# Antibody mutations against a biotin carboxyl carrier protein

The target is the biotin carboxyl carrier protein subunit of acetyl-CoA carboxylase from Bacillales.

Target sequence: MRIISSVSGTVNRLYVKEGQNVALNSIVAIIESMKMEIPIESNSVGKVIQLKVKIGEFVNEGDEIIELEK

Starting antibody Fv: VH: QVQLVQSGAEVKKPGASVKVSCKASGYDIEFEGVNWVRQATGQGLEWMGGMVPVADLEGYAQKFQGRVTMTTNTAISTAYMELSSLRSEDTAVYYCVRSQKRNANGRLSTFLDPWGQGTLVTVSS VL: QSVLTQPPSASGTPGQRVTISCSGSSSNIGSGFVSWYQQLPGTAPKLLIYSNNKRPSGVPDRFSGSKSGTSASLAIGGLQSEDEADYYCAAVGGSSGFYAVFGGGTRLTVL

The site spans strand residues Arg13, Leu14, Gln20, Ile27, Ile30, Met36 to Pro39 and Glu41, plus loop residues Tyr15 to Lys17. Binder residues carry H: (heavy) or L: (light) and are numbered sequentially along each chain; target residues have no prefix. Every structure and binding outcome here comes from computation, not experiment. Each mutant is built on and compared with the parent sequence, the best design up to that point.

## The heavy-chain loops around Arg13, Tyr15 and Met36

H:Val52→Ile with H:Ser99→Asn: predicted binding is down against the parent sequence. Position 52 in CDR-H2 rests on Tyr15 with or without the extra carbon, and position 99 in CDR-H3 has no lasting contact either way. The contacts leave the drop unexplained.

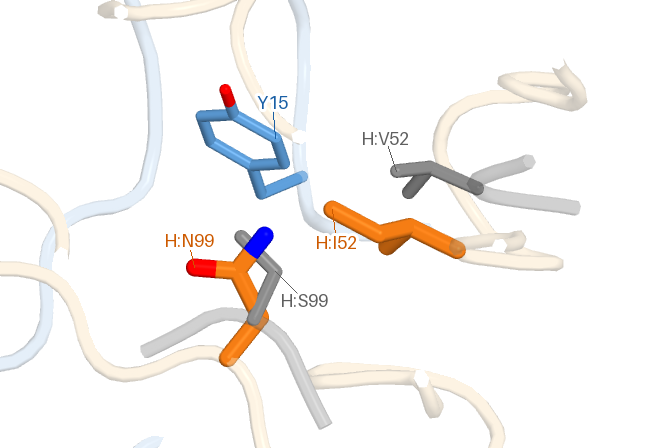
H:Val52→Ile and H:Ser99→Asn with Tyr15; in close-ups, old side chains are gray, new ones orange and target residues blue. Only one of the repeated predictions is pictured each time, with dashes for its possible hydrogen bonds; only those that persist from model to model count as bonds in the text.

Were the binder to take on H:Leu57→Met and L:Gly94→Gln, the predicted result would be a large loss of binding. In the parent sequence, H:Leu57 lies against Arg13 and L:Gly94 in CDR-L3 grazes Glu37. The mutant cannot be placed reliably, so its contacts are unknown.

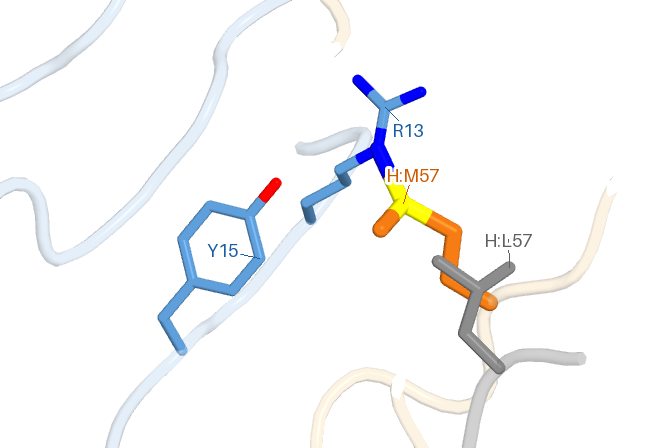
H:Leu57→Met with Arg13 and Tyr15.

Swapped into the parent sequence, H:Leu57→Ile and H:Arg107→Tyr sharply impair modelled binding. They alter the residues lying against Arg13 and Met36, and again no dependable pose emerges.

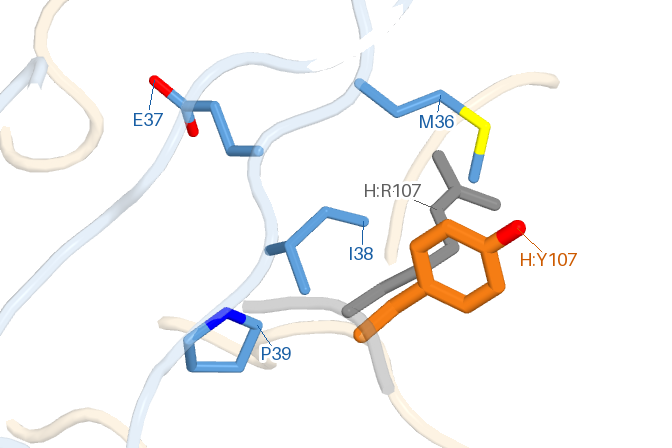
H:Arg107→Tyr with Met36 to Pro39, the mutant overlaid on the earlier pose.

The mutant with H:Ser99→Ala and H:Lys101→Arg loses predicted strength. Arginine keeps lysine's charge and its contact with Tyr15, while position 99 stays off the target. The contacts offer no cause.

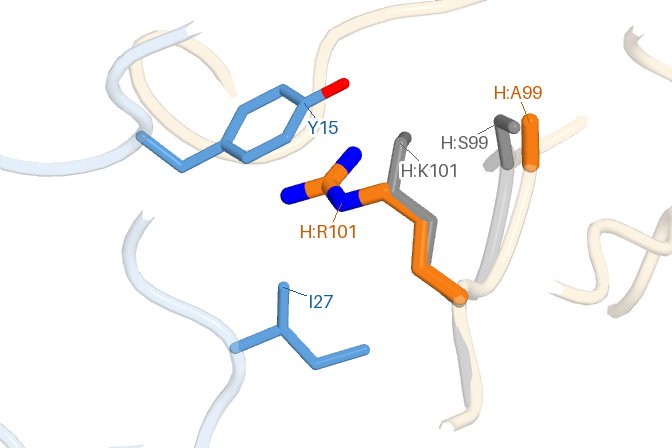
H:Lys101→Arg and H:Ser99→Ala with Tyr15 and Ile27.

H:Arg102→Ile with H:Arg107→Ser: computed binding falls. Position 102 still just brushes Ile27, but the short serine gives up Met36 and only skims Pro39. L:Ser95 gains a backbone hydrogen bond to Arg13, while H:Leu108 loses its backbone-to-backbone bond with Glu37. The lost contacts may outweigh the new one.

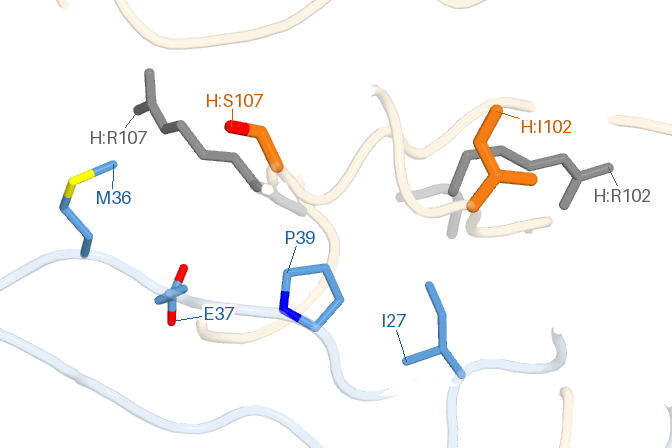
H:Arg107→Ser and H:Arg102→Ile with Ile27, Met36, Glu37 and Pro39.

## The light-chain loops and their heavy-chain neighbors

With H:Lys101→Arg, L:Val92→Ala and L:Gly97→Asp, the expected result is better binding, and this mutant becomes the parent sequence. H:Arg101 stays on Tyr15, and position 92 makes no stable contact. Where glycine offered none either, L:Asp97 lies against Arg13 and Tyr15, forming a salt bridge with the first and a hydrogen bond with the second.

A carboxylate suits both partners and plausibly drives the gain, though it is not tested alone. The gain comes despite losing H:Val52's contact with Tyr15 and H:Leu108's backbone bond to Glu37.

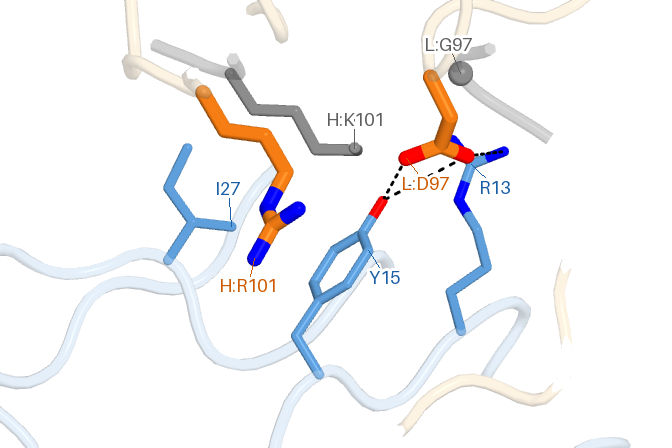
H:Lys101→Arg and L:Gly97→Asp with Arg13, Tyr15 and Ile27.

Introduced together, H:Ser99→Leu and L:Gly32→Tyr boost predicted binding, and both are carried forward. H:Leu99 stays clear of the target, and L:Tyr32 in CDR-L1 newly brushes Glu37. H:Ala55 loses contact with Tyr15, but H:Leu108 regains its backbone bond to Glu37 and nestles against that residue. The larger side chains may help indirectly by settling CDR-H3.

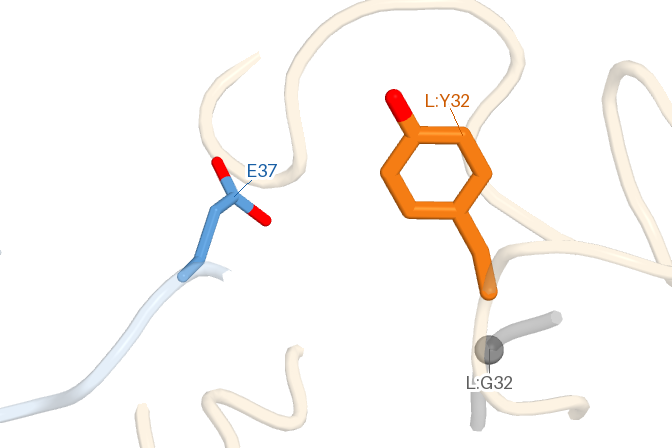
L:Gly32→Tyr with Glu37.

The interaction made by the H:Gly106→Leu, L:Ser96→Pro mutant is modelled as weaker. Leucine, like glycine, only skims Glu37, Ile38 and Pro39. Proline has neither a hydroxyl nor a backbone NH, and it replaces serine's hydrogen bond to Glu37 with simple contact. H:Leu108 also loses its bond and packing there, so a looser hold on Glu37 is a likely cause.

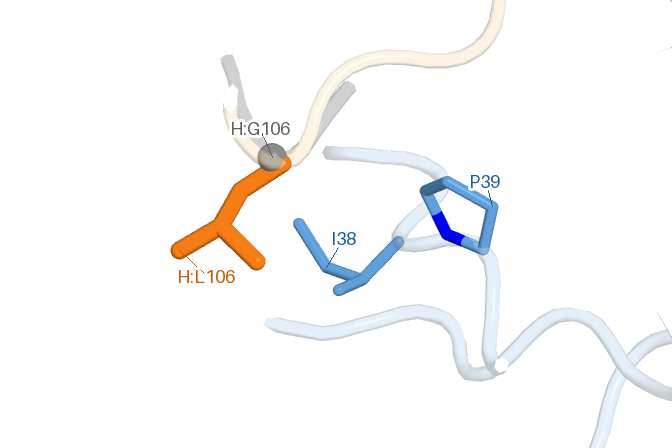
H:Gly106→Leu with Ile38 and Pro39.

H:Pro53→Ala with L:Asp97→Lys: predicted binding is far down. Position 53 has no lasting contact before or after. Lysine, probably repelled by Arg13, keeps none of aspartate's interactions with Arg13 and Tyr15. Glu37 also loses H:Leu108's packing and L:Ser96's hydrogen bond. This fits a preference for acid at 97, although removing the proline could contribute.

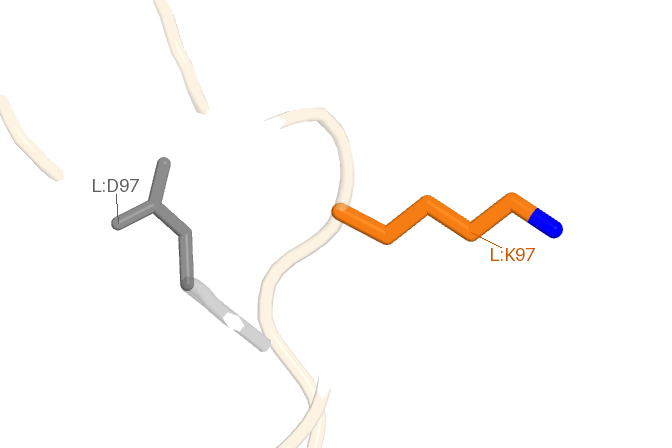
L:Asp97→Lys, with the old binder overlaid on the new pose and no target residue close enough to draw.

## CDR-H3 and the surface around Ile30 and Glu37

Were the binder to adopt H:Leu108→Asn and L:Ser96→Thr, computed binding would decline. Threonine keeps the hydrogen bond to Glu37 and adds a backbone bond and packing. Asparagine touches Ile30 and Pro39 but lets go of Glu37, backbone bond included. A polar amide is probably a poor match for this hydrophobic patch.

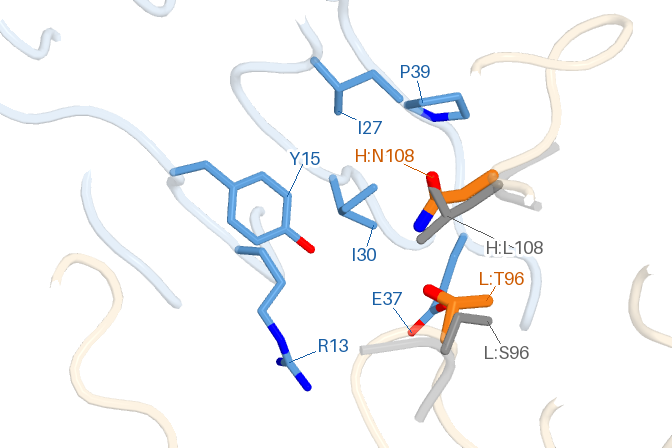
H:Leu108→Asn and L:Ser96→Thr with nearby residues including Ile30, Glu37 and Pro39.

Placed in the parent sequence, H:Arg101→Ser, H:Leu108→Phe and L:Tyr32→Phe severely impair predicted binding. Serine leaves Tyr15 and only grazes Ile27, while position 32 still brushes Glu37. H:Phe108 keeps leucine's contacts and spreads onto Tyr15, Ile27 and Pro39. Losing arginine's long side chain from the tyrosine ring may be costly, or the phenylalanine may crowd the site.

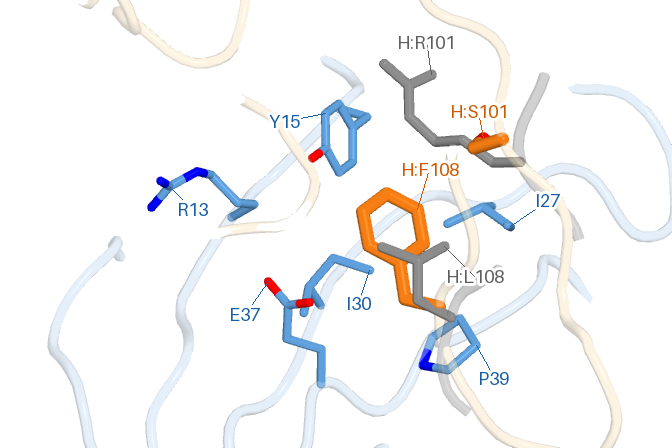
H:Leu108→Phe and H:Arg101→Ser with nearby residues including Tyr15, Ile27 and Ile30.

The mutant carrying H:Gln100→Arg and H:Arg102→Val gains predicted strength and becomes the parent sequence. Position 100 makes no stable contact, and position 102 still only grazes Ile27. The positive charge moves along the loop, but the contacts do not explain the gain.

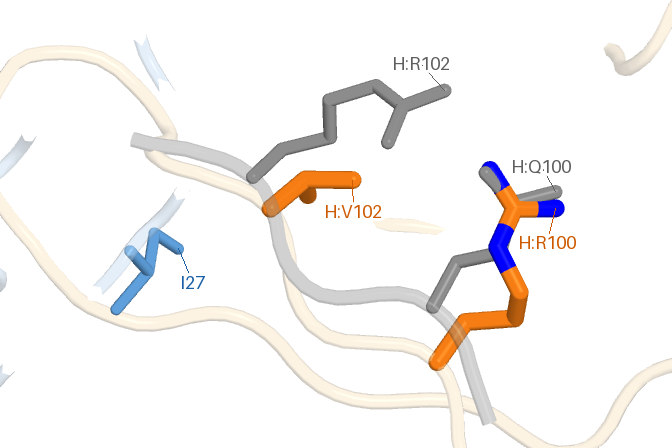
H:Arg102→Val and H:Gln100→Arg with Ile27.

H:Gly106→Pro, H:Arg107→Ala and L:Ser96→Arg: modelled binding drops steeply. Proline takes over the Met36 contact, alanine merely skims Glu37 and Pro39, and H:Leu108 picks up Pro39. Despite its complementary charge, L:Arg96 hardly reaches Glu37 and loses serine's hydrogen bonds. Those losses, or a stiffened CDR-H3, could account for the result.

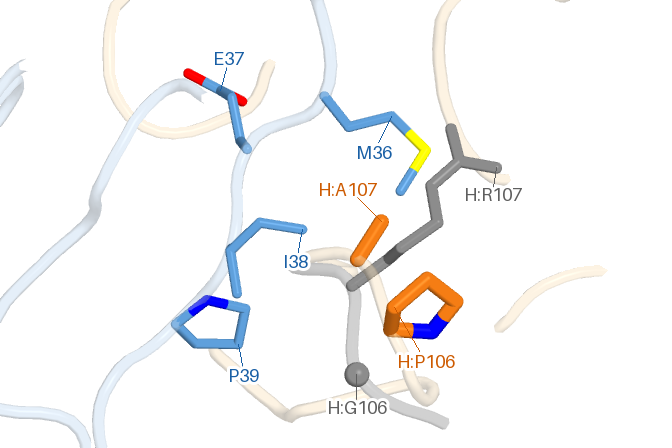
H:Gly106→Pro and H:Arg107→Ala with Met36 to Pro39.

## Around the rim of the site

With H:Leu57→Asp and H:Arg107→Phe, the binder is expected to lose affinity. Aspartate trades packing against Arg13 for a salt bridge, and phenylalanine touches Ile38 as well as Met36. Both look favorable, so the contacts do not explain the loss. Arg13 already pairs with L:Asp97 in the parent sequence, and another acid may add little.

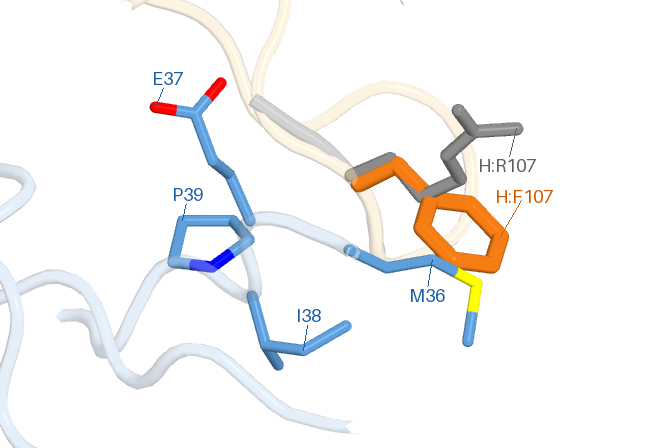
H:Arg107→Phe with Met36 to Pro39.

Swapped in, H:Phe31→Tyr and H:Arg101→Ile greatly weaken computed binding. Position 31 in CDR-H1 stays on Gln20, position 101 stays on Tyr15, and H:Ala55 regains Tyr15. No lost contact explains this, though isoleucine, like serine earlier, removes a positive charge that may suit the aromatic ring.

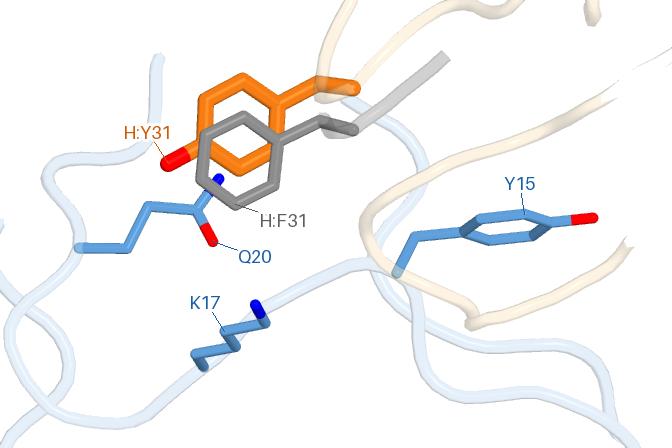
H:Phe31→Tyr with Tyr15, Lys17 and Gln20.

The interaction made by the H:Leu57→Phe, H:Gly106→Glu, H:Leu108→Phe mutant is predicted to be far weaker. H:Phe57 still meets Arg13. H:Glu106 skims Ile38 and Pro39 but no longer Glu37, whose like charge may repel it. H:Phe108 again adds Tyr15, Ile27 and Pro39 to leucine's contacts. Both mutants with this ring fare much worse, which suggests excess bulk without isolating it.

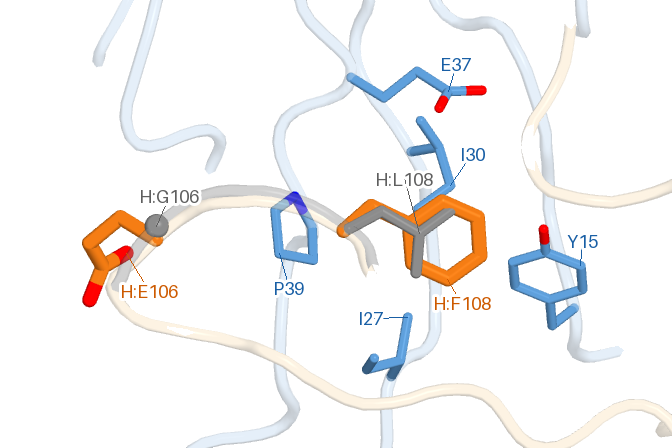
H:Leu108→Phe and H:Gly106→Glu with nearby residues including Ile30, Glu37 and Pro39.

H:Asn103→Thr with L:Phe98→Ile: predicted binding is down. Threonine keeps the Pro39 contact and the hydrogen bond to Glu41 but no longer packs against Glu41. Position 98 stays off the target, yet its neighbor L:Asp97 loses packing on Tyr15. Either loosened contact could matter.

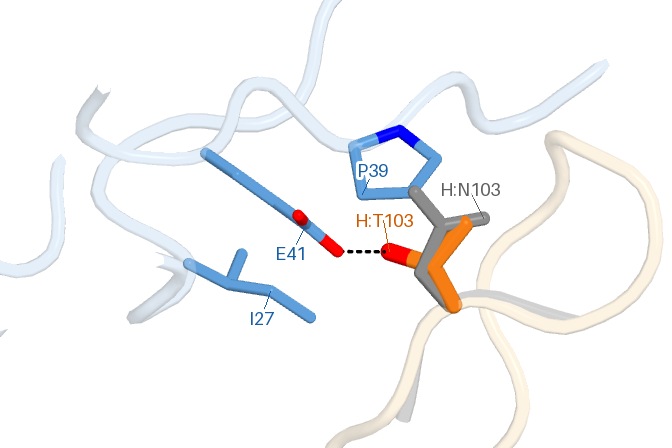
H:Asn103→Thr with Ile27, Pro39 and Glu41.

## What the target wants

The best design carries H:Leu99, H:Arg100, H:Arg101, H:Val102, L:Tyr32, L:Ala92 and L:Asp97. It has a confidently modelled interface and is predicted to bind far better than the start.

Final sequence: VH: QVQLVQSGAEVKKPGASVKVSCKASGYDIEFEGVNWVRQATGQGLEWMGGMVPVADLEGYAQKFQGRVTMTTNTAISTAYMELSSLRSEDTAVYYCVRLRRVNANGRLSTFLDPWGQGTLVTVSS VL: QSVLTQPPSASGTPGQRVTISCSGSSSNIGSYFVSWYQQLPGTAPKLLIYSNNKRPSGVPDRFSGSKSGTSASLAIGGLQSEDEADYYCAAAGGSSDFYAVFGGGTRLTVL

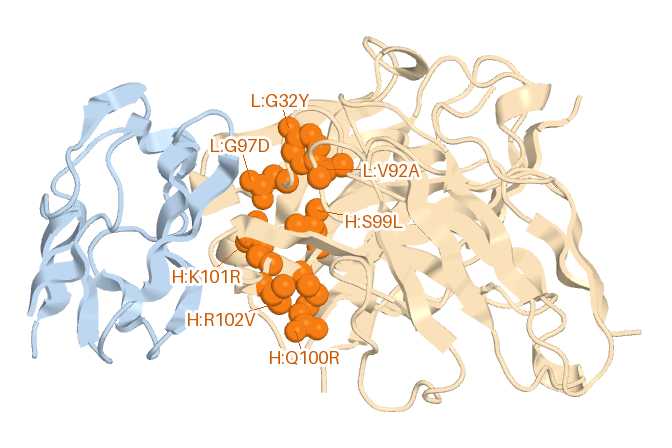
The final complex, with the target pale blue, the binder pale orange and side chains that differ from the start as orange spheres.

Because mutations come in groups, single-position preferences are inferences. Around Arg13 and Tyr15, the predictions favor an acid at L:97, a long basic side chain at H:101 and leucine at H:57, with L:Ser95 hydrogen bonding to Arg13. Nearby, H:Val54 covers Tyr15 to Lys17, H:Glu30 pairs with Lys17, and H:Phe31 meets Gln20.

Along the Met36 to Glu41 strand, they favor a mid-sized aliphatic residue at H:108, lying on Ile30 and bonding backbone to backbone with Glu37. They also favor a small hydrogen-bond donor at L:96 for Glu37, glycine at H:106, arginine at H:107 against Met36, and asparagine at H:103 for Pro39 and Glu41.

The predictions argue against a positive charge at L:97, proline or arginine at L:96, shorter neutral residues at H:101, and an amide or aromatic ring at H:108. Extra contacts alone do not guarantee better predicted binding, and loop positions that scarcely touch the target can still matter.